# Fitting a nanobody to the helices and loops of an HMA domain

How does a binder grip a surface with few large hydrophobic side chains to offer? This site on an HMA domain-containing protein from Desulfovibrionales mixes alanines, a proline and a glycine with polar and charged groups. Small nonpolar patches demand a close fit, while polar groups need new partners for the water they give up.

Target sequence: MTTIRISGMSCGHCTGSVTKALNAIPGISNVQVSLSPGQASFDAAPEVDLKAVVQTIRDLGFEAEL

Starting nanobody (VHH): QLQLVESGGGLVQAGGSLRLSCTASGSVPYQGWFRQGPGKEREFVAYILISSGSSYYADSVKGRFTISRDNAKNTLYLQMNSLKSEDTAVYYCAAKAIIGGIHTDVWGKGTRVTVSS

Computed backbone of the complex, before any changes:
Amino acid sequence: MTTIRISGMSCGHCTGSVTKALNAIPGISNVQVSLSPGQASFDAAPEVDLKAVVQTIRDLGFEAEL
Amino acid sequence: QLQLVESGGGLVQAGGSLRLSCTASGSVPYQGWFRQGPGKEREFVAYILISSGSSYYADSVKGRFTISRDNAKNTLYLQMNSLKSEDTAVYYCAAKAIIGGIHTDVWGKGTRVTVSS
């Protein structure tokens, strides 16, 4: 299980956007996104590049870090 | 149900270019490329998020490879320039499908790229 801390999510639209983006990435499963605490948790296959995943969340307009 | 068909692989000299295609049998929200070189684990190459058009690349291919998509044709492209022997691999197209409410990874059979010196 991998957890990315996310700042700047303010509502369910934000968590929905992050959830949709993560579920679109091959090798990622069991996605859970929360506002409190602000984070996304998921399982990632070894071939998934976590730097690219973090950048995907940042491109949605949020701060994100492993 | 969902099928991914890759094409465009082949033999190319170092410094050369090659364009891979991956046609999906249905609409998908995301497609990406992974590759597996001889004696190596499969690794990420690039993906594109269809809703935003944003693309993401592994550090090893940045500046040399370009991912793009023709949404009307459900076809993903990977333009590979300035190829190196290290790029020799089987290249796999991947996407997500929703089957019974579950996001499921779907993989193509792969297309071989060989870069000769």

Every structure and every change in binding described here is a computational prediction, with no experimental observation behind it. Each mutant is built on and compared with the best design so far, called the reference. Mutations are always in the binder, and numbering runs sequentially along each chain rather than following an antibody scheme.

## The first two binding loops and their flanks

Problem: What happens when Tyr30Ser, in the first binding loop (CDR1), is paired with Leu49Ile in the second (CDR2)?

Solution: The mutant is superior by the score and becomes the reference. The starting design has no reliably predicted binding position, but now Ser30 rests against target Ala24 and hydrogen-bonds to its backbone, while Ile49 grazes the same residue. A small serine may allow a closer approach, although the two mutations are not tested separately.

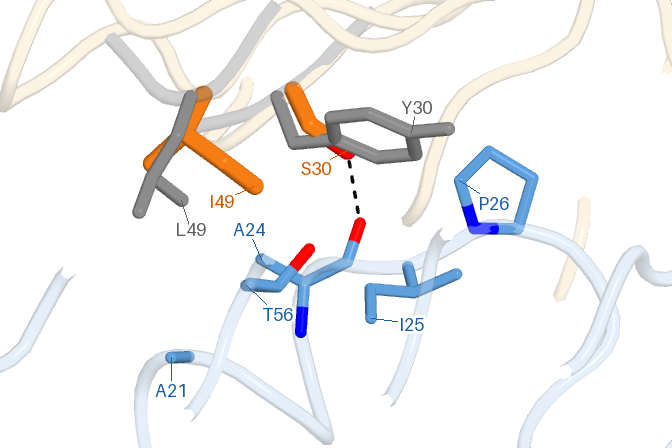
Tyr30Ser and Leu49Ile near target Ala24 and Thr56, with old side chains gray, new ones orange and target residues blue. Throughout, dashed lines are the polar contacts of just the one model drawn; the text follows the consensus of the predictions, so the two can differ.

Problem: Does serine suit the edge of CDR2, as Tyr47Ser?

Solution: By the score, this is far inferior. Tyr47 lies against target Ile25 and hydrogen-bonds to target Thr56 and the backbone of target Ala52. With serine, no dependable complex emerges, probably because its hydroxyl cannot reach as far and the ring's packing is gone.

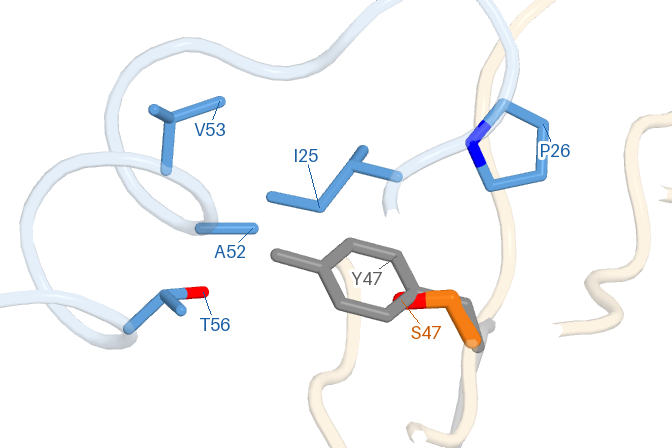
Tyr47Ser beside target Ile25, Ala52 and Thr56.

## Around the target's proline loop

Problem: How does Ser30Tyr fare together with Lys96Phe, in the third binding loop (CDR3)?

Solution: The pair scores as far inferior, and its placement is uncertain. In the reference, Lys96 stretches along target residues Asn23 to Pro26 and hydrogen-bonds to the backbone of target Ile28. Phenylalanine cannot donate that bond, and tyrosine may crowd the spot where Ser30 meets target Ala24.

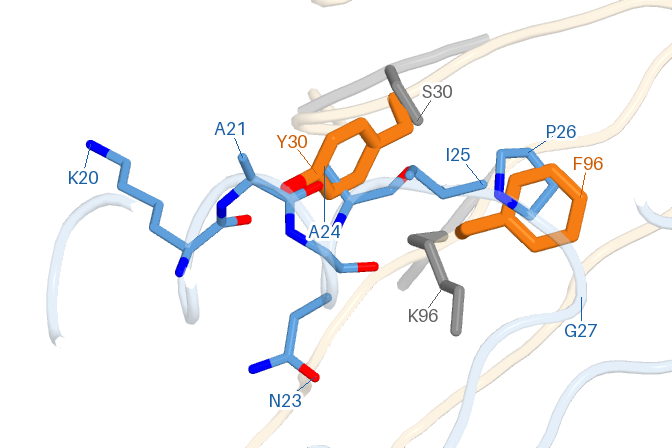
Lys96Phe and Ser30Tyr, overlaid on the reference pose, near target Asn23, Ala24 and Pro26.

Problem: What about two more hydrophobic side chains, Tyr56Phe just past CDR2 and Lys96Ile?

Solution: The result is far inferior by the score, with no convincing docked structure. Tyr56 covers target Gln55, Thr56 and Asp59 and hydrogen-bonds to that aspartate. Removing both its hydroxyl and the amine of Lys96 plausibly costs two polar anchors.

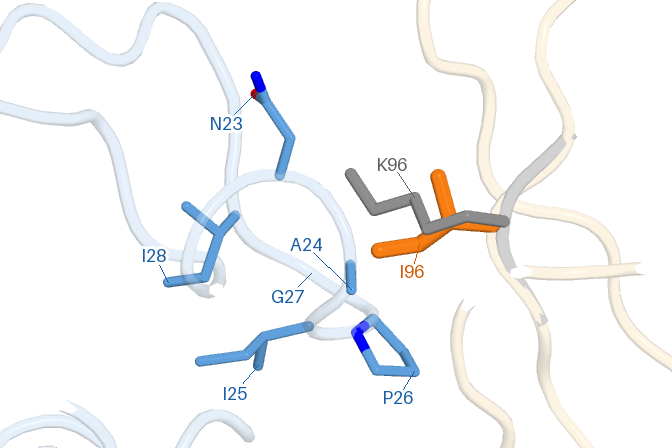
Lys96Ile, overlaid on the reference pose, along target Asn23 to Ile28.

Problem: What follows from combining Ser30Ile with Tyr47Ala?

Solution: The score puts this mutant far below the reference, and it cannot be placed reliably. Isoleucine has no hydroxyl for the backbone of target Ala24, and alanine lacks the ring and hydroxyl that reach target Ile25, Ala52 and Thr56. Either loss could contribute.

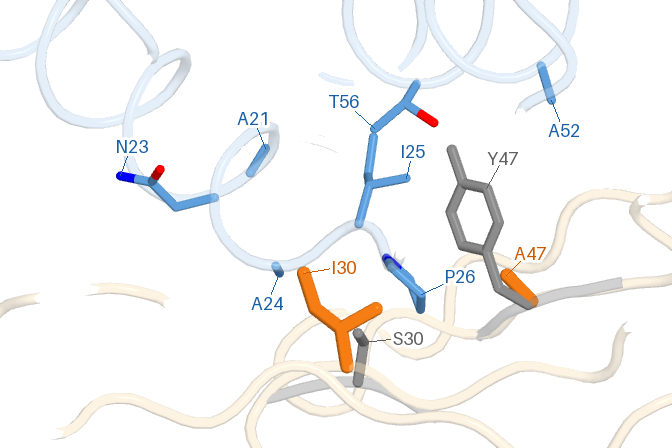
Ser30Ile and Tyr47Ala, overlaid on the reference pose, near target Ala24, Ile25 and Thr56.

Problem: How do Ile50Val in CDR2 and His103Phe in CDR3 compare with the reference?

Solution: They are about level by the score, and neither is kept. Position 50 makes no lasting target contact with either side chain. Phenylalanine leans on target Asn23 as histidine does, suggesting that either ring can serve.

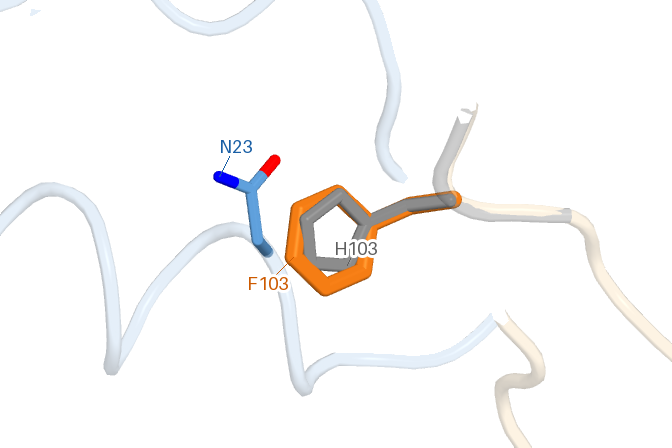
His103Phe beside target Asn23.

Problem: What does Ala94Phe do at the base of CDR3?

Solution: It is inferior by the score. Ala94 touches target Pro26, whereas the phenylalanine mutant has no well-defined binding position. The space beside the proline may fit a methyl group more readily than a ring.

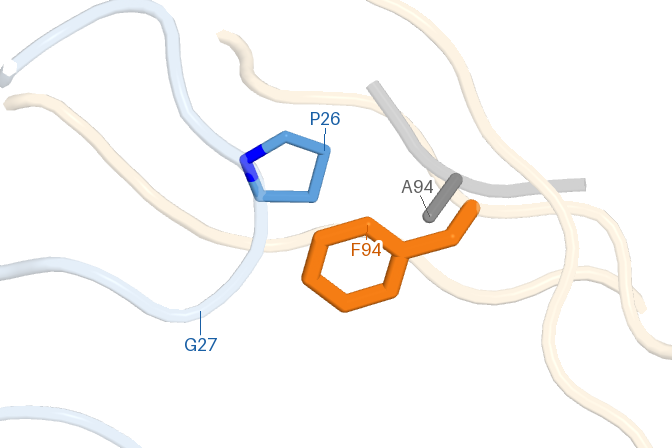
Ala94Phe beside target Pro26 and Gly27.

Problem: What if two nonpolar positions turn polar, through Pro29Thr in CDR1 and Ala94Asp?

Solution: This mutant scores as inferior, and its docking is unresolved. Pro29 and Ala94 meet target Ala24 and Pro26, respectively. Pressing a charge against proline is probably costly, but the threonine may share the blame.

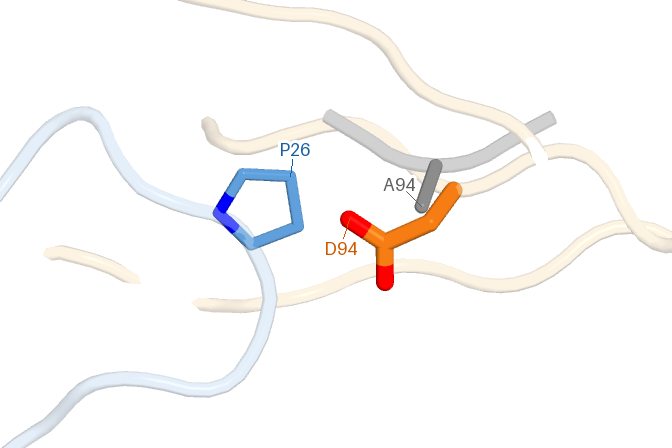
Ala94Asp beside target Pro26.

Problem: How does the interface respond to two valines, Tyr47Val and Lys96Val?

Solution: The mutant is far inferior by the score and yields no trustworthy complex. Short, branched valine cannot reproduce the tyrosine's hydrogen bonds to target Ala52 and Thr56, or the lysine's to target Ile28.

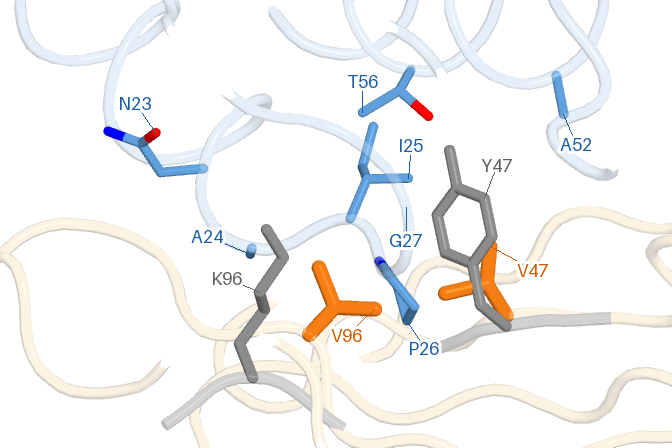
Lys96Val and Tyr47Val, overlaid on the reference pose, near target Ile25, Pro26 and Thr56.

Problem: What does Lys96Ile do by itself?

Solution: Even alone, it is far inferior by the score, leaving the binding position uncertain. This isolates the lysine's importance. Its flexible carbon chain follows target Asn23 to Pro26 while its amine reaches the backbone of target Ile28, a double role that isoleucine apparently cannot fill.

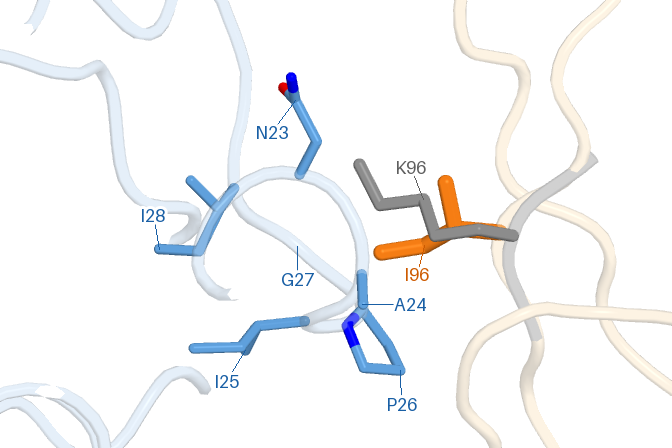
Lys96Ile, overlaid on the reference pose, beside target Asn23 to Ile28.

Problem: Where does Ser30Lys with Tyr47Leu land?

Solution: It scores as far inferior, without a credible docked arrangement. Leucine stays hydrophobic but gives up the tyrosine's bonds to target Ala52 and Thr56. Lysine can donate hydrogen bonds, yet may be too long for serine's place against target Ala24.

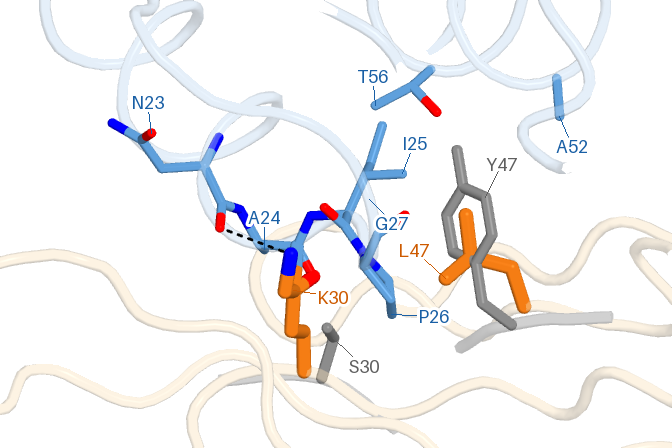
Ser30Lys and Tyr47Leu near target Ala24, Ala52 and Thr56.

Problem: What if bulk shifts within CDR3, through Ala94Tyr and Lys96Thr?

Solution: By the score the mutant is far inferior, and no clear binding mode appears. Tyrosine may crowd target Pro26, where alanine fits. Threonine, though polar, is probably too short to take over the lysine's bond to target Ile28.

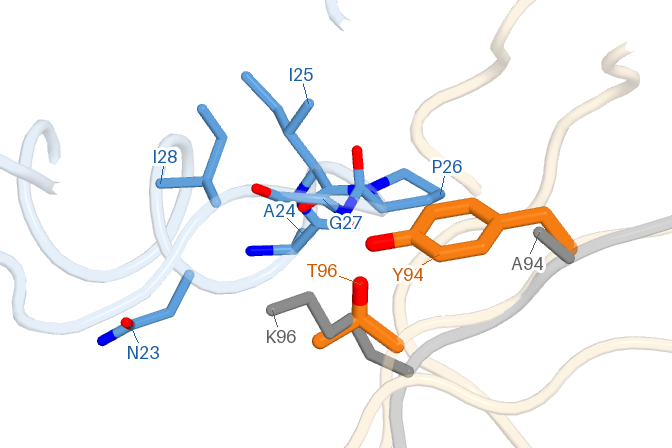
Lys96Thr and Ala94Tyr, overlaid on the reference pose, along target Asn23 to Ile28.

## The helix end at target Asn23 and Ala24

Problem: What does an aromatic ring do in CDR1, as Pro29Phe?

Solution: The score is essentially unchanged, so the reference stays. Phenylalanine only brushes target Ala24, which proline packs against. Binder Tyr47 gains packing on target Pro26 and binder Ile49 on target Ala24, while binder Ser30, Ala94 and Lys96 lose some of theirs. The shifts may cancel out.

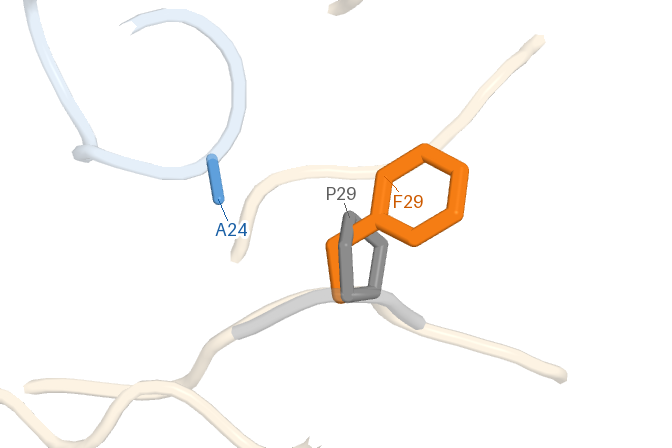
Pro29Phe beside target Ala24.

Problem: What comes of pairing Ile49Leu, which restores the starting residue, with His103Tyr?

Solution: This mutant is superior by the score, and both mutations enter the reference. Histidine meets only target Asn23, whereas Tyr103 also covers target Ala24. Leu49 lightly touches target Ala21 and Thr56 as well as Ala24. Broader coverage may explain the gain, but neither mutation can claim it alone.

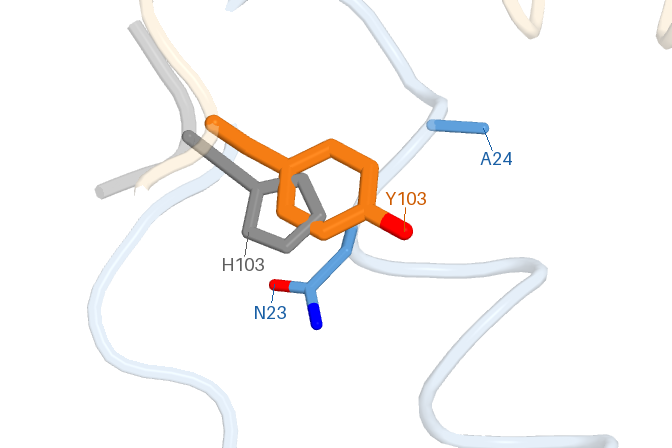
His103Tyr beside target Asn23 and Ala24.

Problem: How does Pro29Leu fare in this new reference?

Solution: It scores as superior and is carried forward. Like proline, Leu29 sits against target Ala24, and binder Leu49 now settles there too. However, Ser30 loses its packing on that alanine, Ala94 its packing on target Pro26, and Lys96 a hydrogen bond to the backbone of target Asn23. Flexible leucine may fit better, but the contacts do not clearly explain the gain.

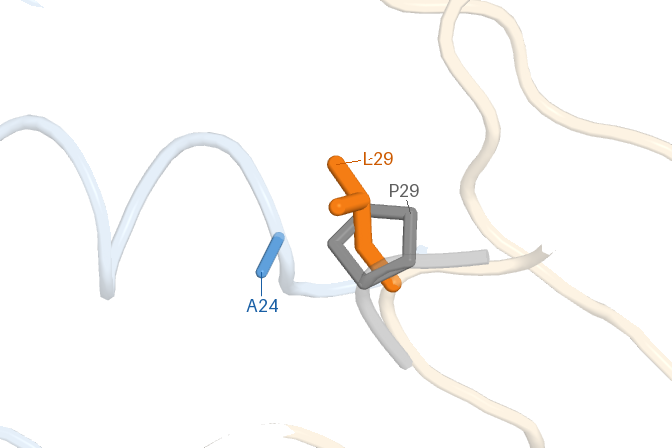
Pro29Leu beside target Ala24.

## The polar edges of the site

Problem: What is the effect of a more positive binder, with Ser54Arg in CDR2 and Asp105Asn in CDR3?

Solution: The mutant is inferior by the score. Arg54 forms a salt bridge with target Asp59, which serine hardly reaches. Asn105 keeps aspartate's bond to the backbone of target Gly27, adds one to target Ile28, and shifts its packing from target Pro26 to Gly27. Binder Ser30 and Tyr47 pick up contact with that proline, but binder Arg42 trades its salt bridge with target Glu47 for simple packing. That loss may matter, though the contacts leave the cause open.

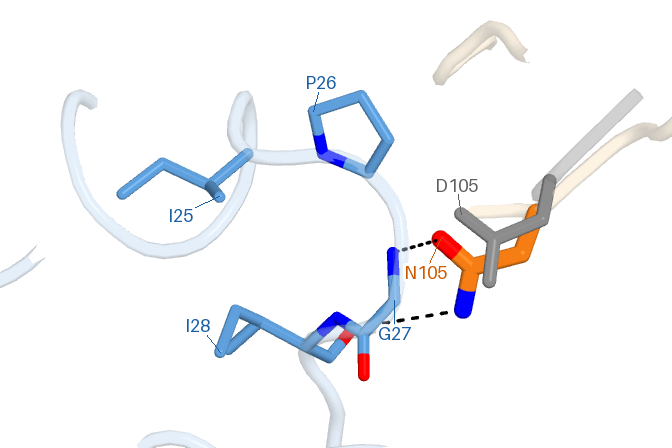
Asp105Asn beside target Pro26, Gly27 and Ile28.

Problem: What happens when one ring grows and another goes, with Tyr56Trp and Tyr103Ala?

Solution: The combination is far inferior by the score. Trp56 retains tyrosine's contacts, including the hydrogen bond to target Asp59, but Ala103 scarcely reaches target Asn23. Despite gains elsewhere, binder Tyr47 also loses its bond to the backbone of target Ala52. Either that loss or the missing ring could be responsible.

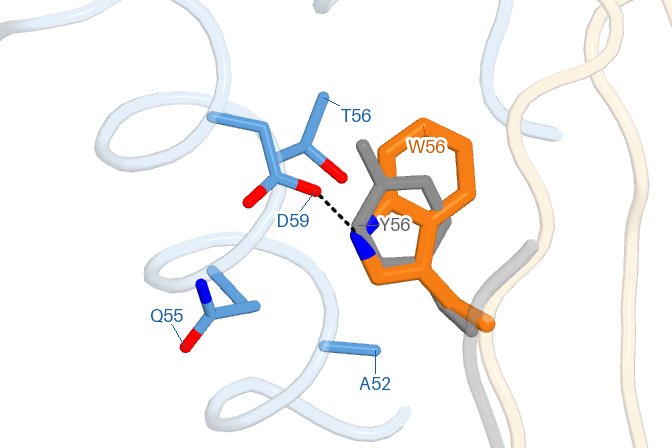
Tyr56Trp beside target Ala52, Gln55, Thr56 and Asp59.

Problem: How does an aliphatic side chain compare at the same spot, as Tyr56Leu?

Solution: The score rates it inferior. Leu56 contacts target Ala52 and Gln55 but gives up target Thr56 and Asp59, and binder Tyr47 again loses its bond to target Ala52. New contacts from binder Ala94 and Lys96 apparently do not compensate, suggesting that this helix favors a ring carrying a hydrogen-bond donor.

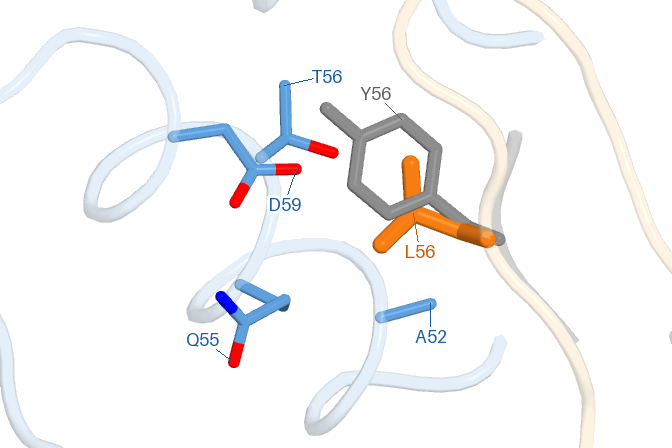
Tyr56Leu beside target Ala52, Gln55, Thr56 and Asp59.

Problem: What do the polar replacements Leu29Asn and Tyr103Arg bring?

Solution: The mutant scores as far inferior and has no reliable placement. Leu29 and Tyr103 supply packing against target Ala24 and Asn23, respectively. Their replacements may pay more to shed water without finding good partners.

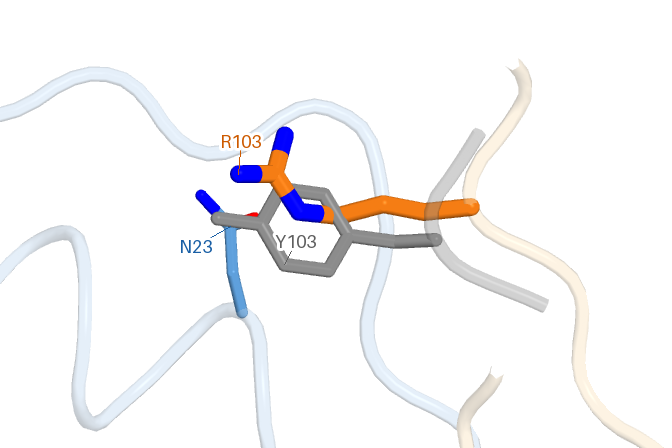
Tyr103Arg beside target Asn23.

## The whole interface

The best design overall carries Pro29Leu, Tyr30Ser and His103Tyr, with position 49 back at leucine. It is far superior to the start by the score, and its interface is predicted with confidence.

Final sequence: QLQLVESGGGLVQAGGSLRLSCTASGSVLSQGWFRQGPGKEREFVAYILISSGSSYYADSVKGRFTISRDNAKNTLYLQMNSLKSEDTAVYYCAAKAIIGGIYTDVWGKGTRVTVSS

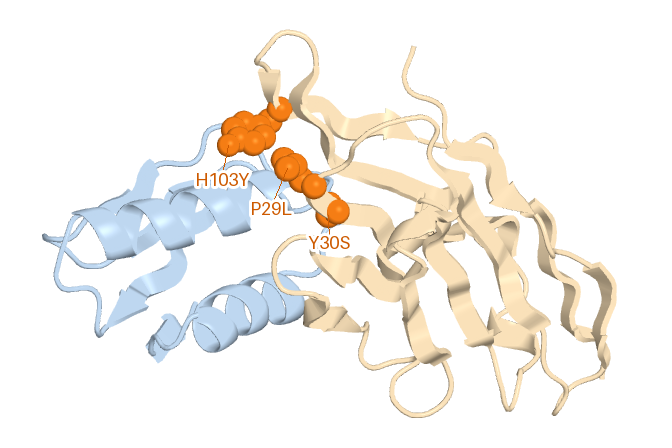
The final complex, with the target pale blue, the binder pale orange and side chains that differ from the start as orange spheres.

The predictions favor side chains that both pack and place a hydrogen bond. The clearest cases are binder Tyr47, spanning target Ile25, Ala52 and Thr56, and binder Lys96, lying across target Asn23 and Ala24 to reach the backbone of Ile28. Binder Tyr56 plays a similar part at target Asp59.

Around target Asn23 and Ala24, the preferred binder has leucines at 29 and 49, a small serine at 30 and an aromatic ring at 103. Binder Asp105 meets target Pro26 and Gly27. Binder Phe34 and Phe44 add packing, and salt bridges join binder Arg42 to target Glu47 and binder Asp59 to target Lys51, although no mutant tests these four positions.

For predicted binding, the changes to avoid are shortening Tyr47, removing the amine of Lys96, making position 56 aliphatic and adding bulk at Ala94. This surface appears to reward close nonpolar contact, provided the polar tips still reach their partners.